# Mutating a minibinder against an HTH AsnC-type protein

The target, an HTH AsnC-type domain-containing protein from Kiloniella (possibly just one domain of it): MDNTDQELIALLRRDARQPVVSLAHKLGISRATVQNRIHRLLQQNVIQGFTIKSSNTDAQAPIRAHARIKMRSKSNKRIMAYLSGRTEIVALHTISGPYDILVEIHTQSLENLDSALADIRTHEDVMETETNILLATHYQ

The starting 68-residue minibinder: GNVTYTPTVRDSVEFSGPDARAQALEQVRAFMERVPAEVDPYDGSRWVVVIKEKGGRWVVTLVEYTPN

Folding the sequences together gives this model.
């Protein structure tokens, strides 16, 4: 990933709805090159997608949790694919230490959290889980 | 500026057997209700409920992170 890719990602982090012509102007490259770089970054999973921030998603405070998952084996390709497909998982990390994977989970309720964790625990590659439920609201 | 935190286990309950998952969920609710209503956003504690599951053994822990 070169300096132009890094600048493109930074611009998109600020405003993903910028027209391609605006991005091209700011980067000093052609519109076609911007489009090709975005497509390549998406294909390579450097840019994993685009989303919105919404203050109106479920007016109740959502349940936020961090789950640490210990795998039965060191190979985690199957579980990573499985976890990436779940909508309640907002971030997914490979980590070091006694656990192998850290997931950030947002759900509507404790019942939804429990159901999601139960699904994860039944995956054949999962040995144990440790989940931290975030209770205090902090400034975003 | 730097704020660091010291964790303190305030309570921990273990469950096993066929009802352990349901018991753990109810313990999570009970711990969430114990978090003090007054939390100072600048100098107050941070609270976490931890659920650990391994081989049908469930441990639910209430942890207070006190600012140093």
């Amino acid at each position: 990933m070169d300096n132009t890719d890094q600048e493109l990602i930074a611009l998109l982090r600020r405003d993903a709805r910028q027209p391609v012509v605006s991005l091209a102007h700011k980067l000093g490259i052609s519109r076609a090159t911007v489009q090709n770089r975005i497509h390549r970054l998406l294909q390579q999973n450097v840019i994993q997608g685009f989303t919105i921030k919404s203050s109106n998603t479920d007016a109740q405070a959502p349940i936020r949790a961090h789950a640490r998952i210990k795998m039965r084996s060191k190979s985690n390709k199957r579980i990573m694919a499985y976890l990436s497909g779940r909508t309640e998982i907002v971030a997914l990390h490979t980590i070091s230490g006694p656990y192998d994977i850290l997931v950030e989970i947002h759900t509507q309720s404790l019942e939804n959290l429990d159901s999601a964790l139960a699904d994860i625990r039944t995956h054949e590659d999962v040995m144990e889980t440790e989940t931290n439920i975030l209770l205090a609201t902090h400034y975003q | 500026g730097n704020v660091t935190y010291t964790p303190t286990v305030r309570d921990s309950v273990e469950f096993s057997g066929p009802d352990a998952r349901a018991q753990a969920l109810e313990q999570v609710r009970a711990f969430m209700e114990r978090v003090p209503a007054e939390v100072d956003p600048y100098d107050g504690s941070r609270w976490v409920v931890v659920i650990k599951e391994k081989g049908g053994r469930w441990v639910v822990t209430l942890v207070e992170y006190t600012p140093n």

The site centers on a target helix bearing Leu110, Glu111, Asp114, Ala118 and Arg121, and a strand from Met127 to Ile133, followed by a loop with Leu135 and His138. The binder lays its helix across the site and pairs its second strand with the target's through backbone hydrogen bonds. Throughout, residues numbered above 100 are the target's and the rest are the binder's.

All structures and binding effects here are model predictions, and experiments might disagree. Each trial mutates the template, the best design so far, and is compared with it.

## 1. What do arginine 46 to glutamate and tryptophan 58 to phenylalanine do?

The modelled interaction gets much stronger, and this variant becomes the template. Position 46, on the second strand, has no steady target contact either way. On the third strand, Phe58 packs against Arg121 as tryptophan did. Arg21 gains contact with Ala118 but nears the like-charged Arg121, which loses its salt bridge to Glu53. These shifts don't readily explain the gain.

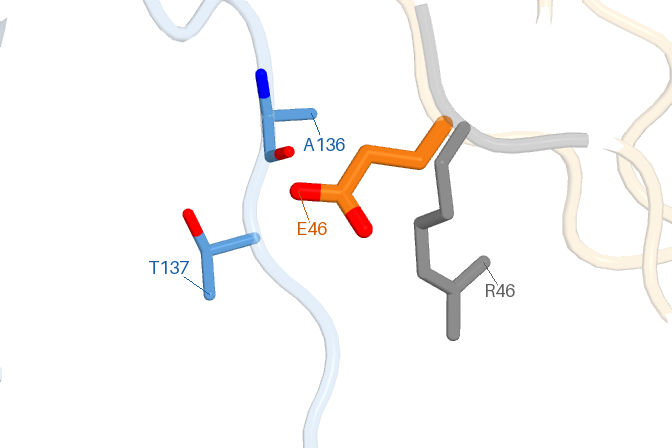
Arginine 46 to glutamate near Ala136 and Thr137, with the old side chain gray, the new one orange and target residues blue. Here and below, any dashes link polar atoms that lie close in one sampled model; the text goes by what most predictions agree on, which may be fewer bonds.

## 2. What about glutamate 46 to arginine, with threonine 66 to isoleucine?

Predicted binding is about the same, so the template stays. Neither strand position steadily touches the target, before or after. Since Arg46 returns at no apparent cost, Phe58 is the likelier source of the earlier gain, though the mutation at 66 clouds that inference.

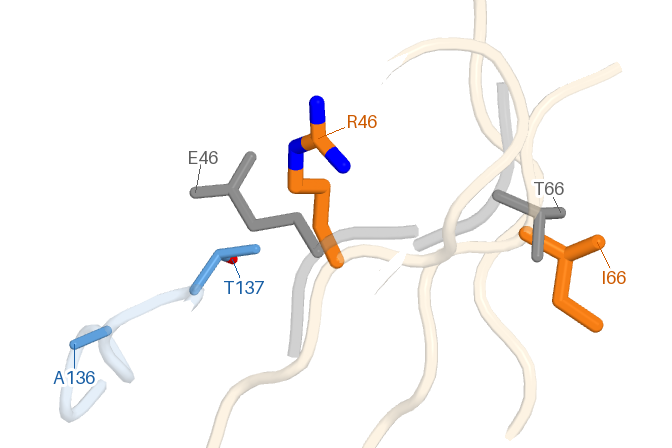
Glutamate 46 to arginine and threonine 66 to isoleucine, with Ala136 and Thr137.

## 3. How do glutamate 53 to serine and phenylalanine 58 to tyrosine fare?

The pair is computed to be unfavorable. Both new hydroxyls hydrogen-bond to Arg121, while the packing there and the backbone bond from 53 to Thr129 persist. Polar groups must give up water to make such bonds, which may be why these bring no benefit.

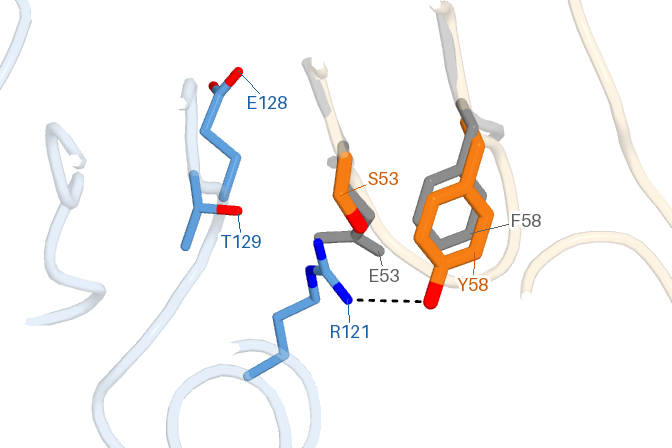
Glutamate 53 to serine and phenylalanine 58 to tyrosine, with Arg121, Glu128 and Thr129.

## 4. What follows from valine 35 to threonine and glutamate 53 to aspartate?

The modelled interaction becomes far weaker. Asp53 forms a salt bridge with Arg121, but Phe58 stops packing there and Lys54 loses its bridge to Glu128. On the helix, Thr35 still touches Leu135, now bringing a polar group to a hydrophobic partner. Either mutation could be responsible.

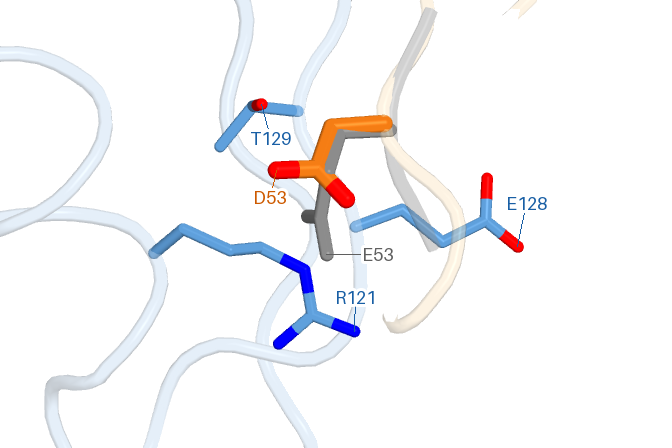
Glutamate 53 to aspartate, with Arg121, Glu128 and Thr129.

## 5. Suppose leucine 25 goes to alanine and lysine 54 to glutamate?

This is computed to be strongly unfavorable, and the binder has no reliable placement. In the template, the helix's Leu25 rests on Leu110 and Asp114, and Lys54 forms a salt bridge with Glu128. Alanine would remove most of that packing, and glutamate would set acid against acid.

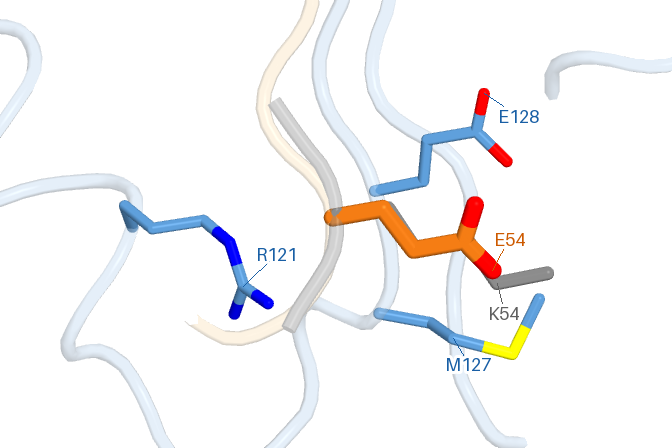
Lysine 54 to glutamate, with Arg121, Met127 and Glu128.

## 6. And leucine 25 to alanine with arginine 29 to leucine?

The modelled interaction weakens sharply. Ala25 loses Leu110 and only grazes Asp114. A helical turn away, Leu29 keeps contact with Leu110 but cannot replace arginine's salt bridge to Glu111. Both trials containing Ala25 suggest that this position needs bulk, although neither tests it alone.

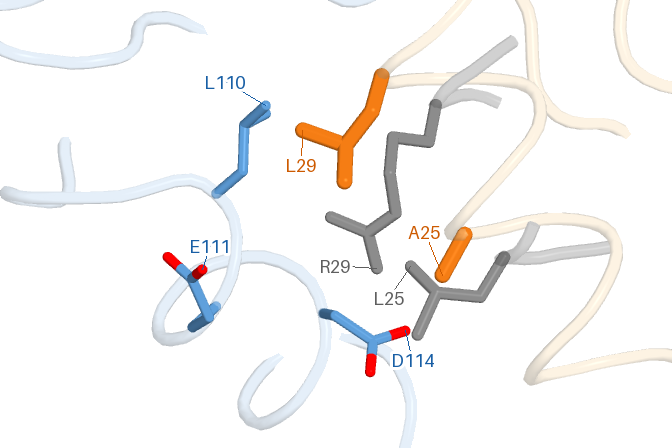
Arginine 29 to leucine and leucine 25 to alanine, with Leu110, Glu111 and Asp114.

## 7. What comes of glutamate 46 to proline, lysine 54 to methionine and phenylalanine 58 to isoleucine?

Together they are computed to be highly unfavorable. Met54 touches Glu128 but has no charge to pair with it. Ile58 loses the packing on Arg121, whose flat charged group often suits an aromatic ring. Pro46 makes no steady contact, yet could distort its strand. Leu25 also leaves Asp114, and new hydrogen bonds from Arg21 and Gly55 apparently fail to compensate.

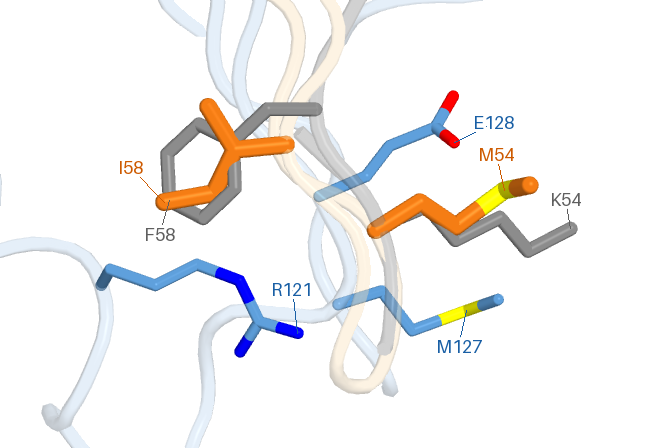
Lysine 54 to methionine and phenylalanine 58 to isoleucine, with Arg121, Met127 and Glu128.

## 8. How does arginine 29 to lysine work out alongside glutamate 46 to aspartate?

The modelled interaction holds roughly level, and the template is kept. Lys29 preserves the positive charge and the bridge to Glu111, while giving up contact with Leu110. Asp46 picks up a hydrogen bond to His138. These exchanges may be minor, or may cancel.

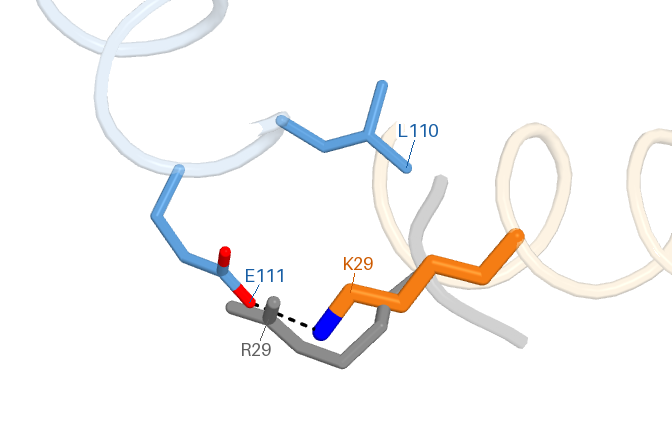
Arginine 29 to lysine, with Leu110 and Glu111.

## 9. What happens with tyrosine 5 to glutamate, valine 50 to threonine and glutamate 53 to glutamine?

Modelled binding gets weaker. On the pairing strand, Thr50 adds a hydrogen bond to Asn132 and Gln53 adds one to Thr129, both keeping their old contacts. Position 5, on the first strand, has no steady target contact. The contacts leave the decline unexplained, though losing tyrosine might unsettle the binder's own fold.

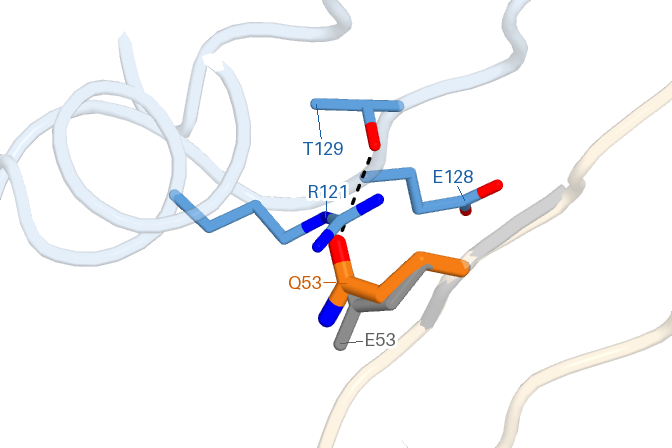
Glutamate 53 to glutamine, with Arg121, Glu128 and Thr129.

## 10. Where do leucine 25 to tyrosine, methionine 32 to asparagine and glutamate 46 to lysine lead?

The combination is computed to be very unfavorable, with no dependable bound arrangement. The template's Met32 reaches from the helix to Leu110, Ile133 and Leu135, a hydrophobic patch that short, polar asparagine should suit poorly. Tyr25 also puts a larger group at the Leu110 and Asp114 contact, so the cause remains open. Position 46 has so far been tolerant of charge changes.

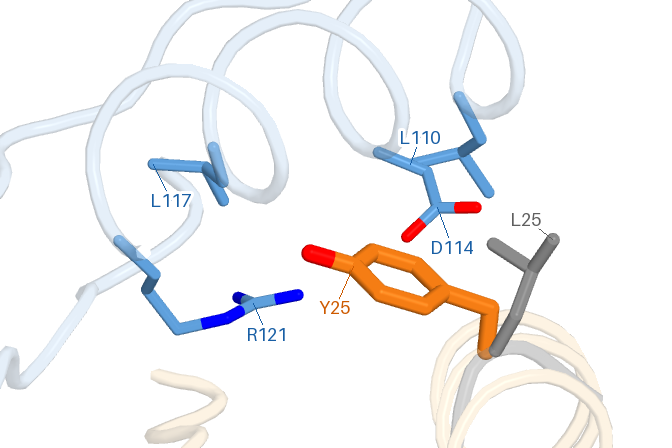
Leucine 25 to tyrosine, with Leu110, Asp114, Leu117 and Arg121.

## 11. What is the effect of valine 50 to glutamine and glutamate 53 to alanine?

Predicted binding hardly moves, leaving the template in place. Gln50 still packs on Glu130 and adds a hydrogen bond to Asn132. Ala53 retains both the Arg121 contact and the backbone bond to Thr129. An acid at 53 therefore seems dispensable here, unless Gln50 masks its loss.

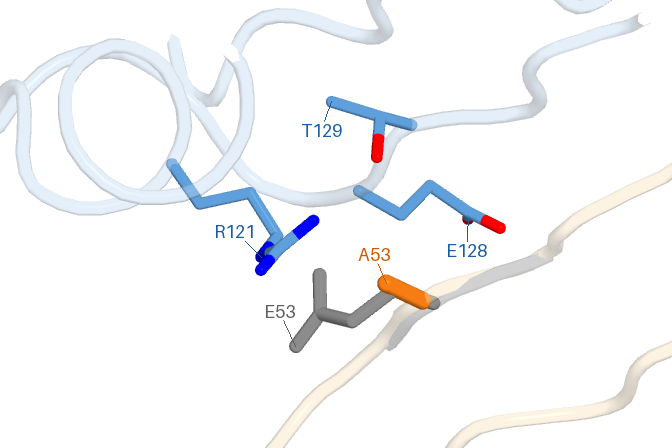
Glutamate 53 to alanine, with Arg121, Glu128 and Thr129.

## 12. How about leucine 25 to tyrosine with valine 28 to isoleucine?

The pair is computed to be about neutral and is not kept. Tyr25 covers Leu110 and Asp114 and extends to Glu111, while Arg29 loses its contacts with Leu110 and Glu111. Ile28 packs on Leu110 as valine did. Tyrosine can evidently fit at 25, which shifts suspicion in trial 10 toward Asn32.

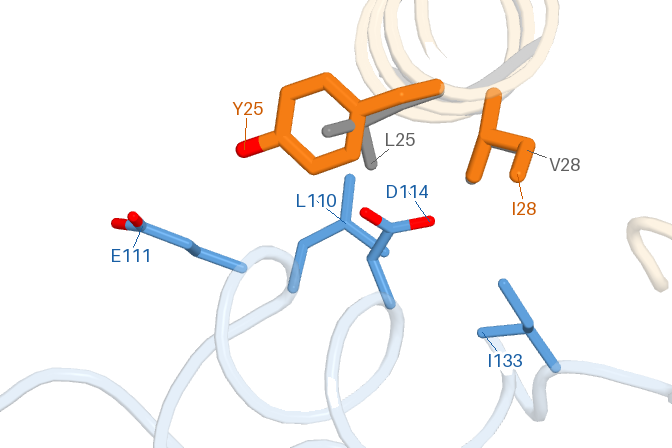
Leucine 25 to tyrosine and valine 28 to isoleucine, with Leu110, Glu111, Asp114 and Ile133.

## 13. What if arginine 21 goes to leucine, isoleucine 51 to glutamate and glutamate 53 to phenylalanine?

The modelled interaction is much weaker, and the binder's position becomes uncertain. Leucine cannot make the helix's salt bridge from Arg21 to Asp114. Ile51 bonds to Thr131 through its backbone and packs on Ile133, where glutamate would probably bury a charge. Phe53 might crowd Arg121. These possible costs cannot be separated.

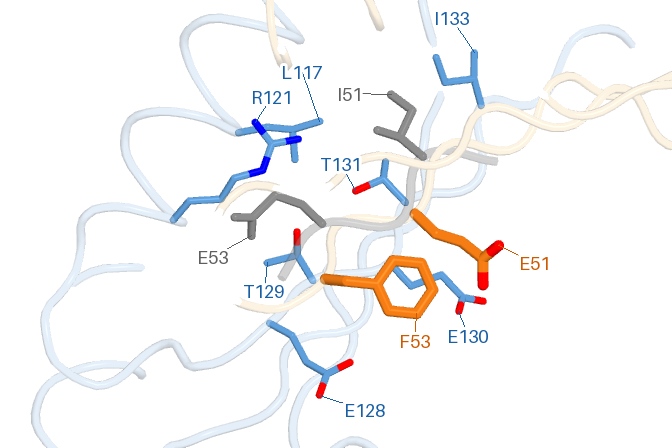
Isoleucine 51 to glutamate and glutamate 53 to phenylalanine, laid onto the template's pose, with Arg121, Thr129, Thr131 and Ile133.

## 14. What do threonine 8 to arginine, valine 28 to threonine and proline 36 to alanine bring?

They are computed to be favorable, and all three enter the template. Thr28 keeps valine's contact with Leu110, while positions 8 and 36 make no steady target contact. Elsewhere, Glu53 regains its bridge to Arg121, Lys52 packs on Glu130, and Arg21 no longer sits near Arg121. Replacing proline might steady the helix, but no single mutation can be credited.

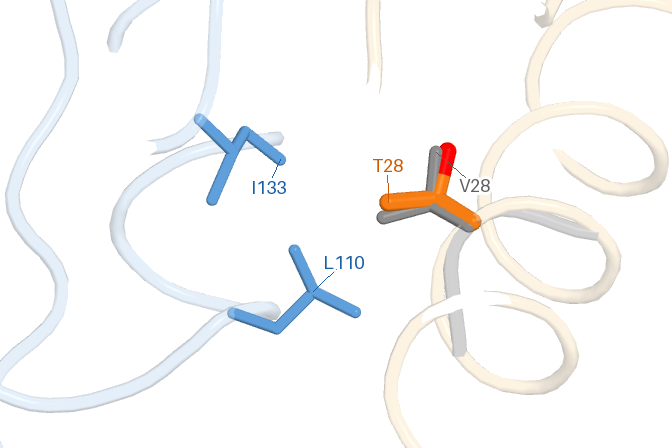
Valine 28 to threonine, with Leu110 and Ile133.

## 15. How do valine 39 to alanine, glycine 55 to aspartate and threonine 66 to isoleucine turn out?

The modelled interaction is essentially unchanged, as is the template. Loop residue 39 and strand residue 66 have no steady target contact either way. In another loop, Asp55 gives up glycine's faint touch on Met127, which apparently matters little.

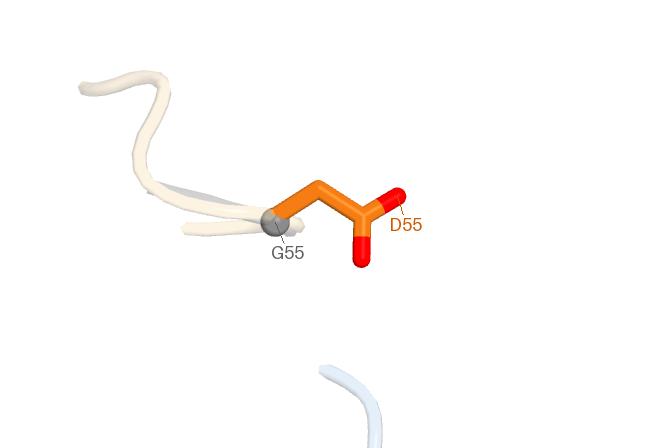
Glycine 55 to aspartate, with no target residue close enough to draw.

## 16. What results from methionine 32 to alanine, lysine 52 to arginine and glutamate 53 to serine?

This set is computed to be unfavorable. Ala32 loses Leu110 and Ile133 and only brushes Leu135. Ser53 keeps the backbone bond to Thr129 but loses its packing and salt bridge with Arg121, which Arg21 again approaches. Arg52 gains a bridge to Glu130, seemingly too little to offset these losses.

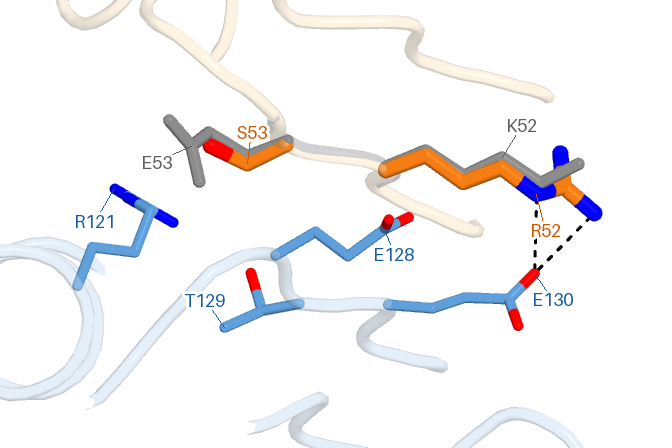
Glutamate 53 to serine and lysine 52 to arginine, with Arg121, Glu128, Thr129 and Glu130.

## 17. And arginine 34 to glutamate with valine 39 to alanine?

Computed binding stays about where it was, so neither is kept. Helix position 34 and loop position 39 lie away from the target, which probably explains why even a charge reversal passes unnoticed.

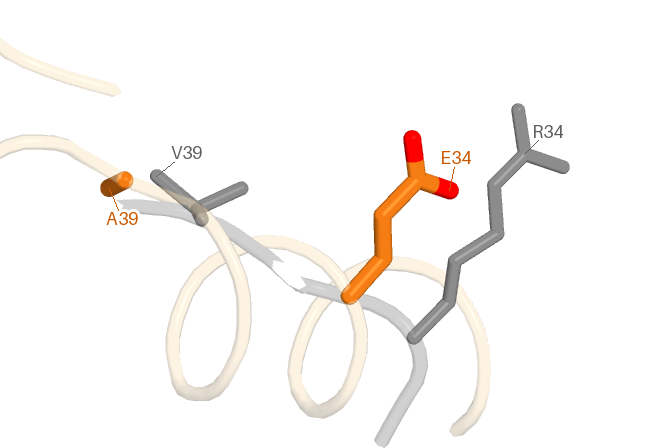
Valine 39 to alanine and arginine 34 to glutamate, with no target residue near enough to show.

## 18. What do glutamate 38 to isoleucine and serine 45 to asparagine do?

They are computed to make little difference, and the template stands. Neither the helix position 38 nor the loop position 45 steadily contacts the target, so the new hydrophobic and amide groups have no evident partner there.

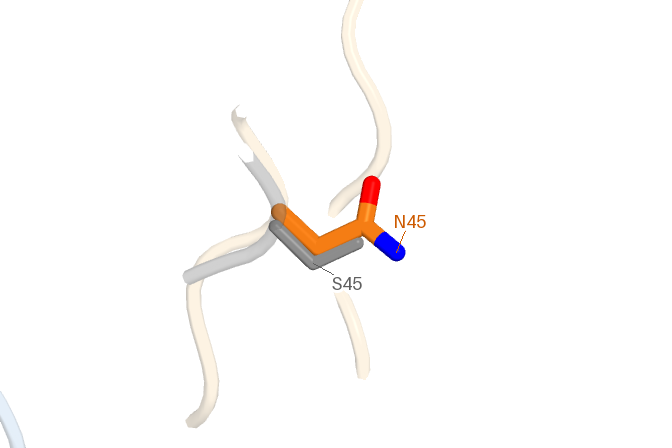
Serine 45 to asparagine, with no target residue within drawing range.

## The resulting design

The best design overall comes from trial 14: GNVTYTPRVRDSVEFSGPDARAQALEQTRAFMERVAAEVDPYDGSEWVVVIKEKGGRFVVTLVEYTPN

It carries threonine 8 to arginine, valine 28 to threonine, proline 36 to alanine, arginine 46 to glutamate and tryptophan 58 to phenylalanine. Its modelled interaction is far stronger than the starting design's, and its interface is predicted with confidence.

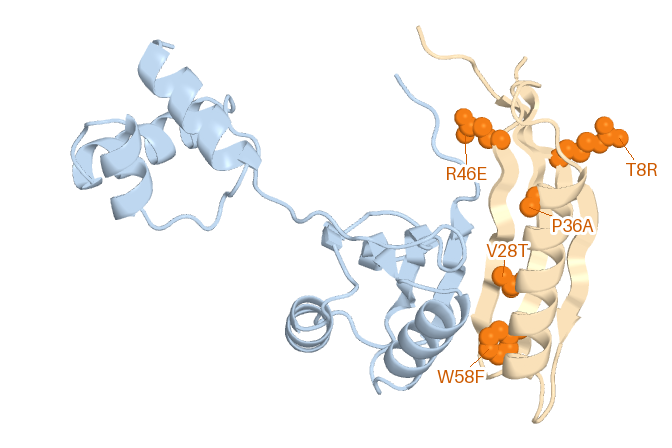
The final complex, with the target pale blue, the binder pale orange and side chains that differ from the start as orange spheres.

## What this target wants

Because mutations always come in groups, preferences at single positions are inferences. The predictions favor a binder strand whose residues 49, 51 and 53 pair through the backbone with Ile133, Thr131 and Thr129. Beside it, they favor a helix covering Leu110, Ile133 and Leu135, with leucine or tyrosine at 25 and a long hydrophobic side chain such as methionine at 32. Valine is the safer choice at 35 and isoleucine at 51, while 28 accepts valine, isoleucine or threonine.

Around that core, the predictions favor positive side chains at 21, 29 and 54, facing Asp114, Glu111 and Glu128, and phenylalanine at 58 against Arg121. Glutamate suits 53, though alanine can be tolerated.

They argue against shrinking 25 or 32, placing polar groups at 32, 35 or 51, and removing the charge at 54. Extra hydrogen bonds or salt bridges are no guarantee of better predicted binding, especially where packing is lost.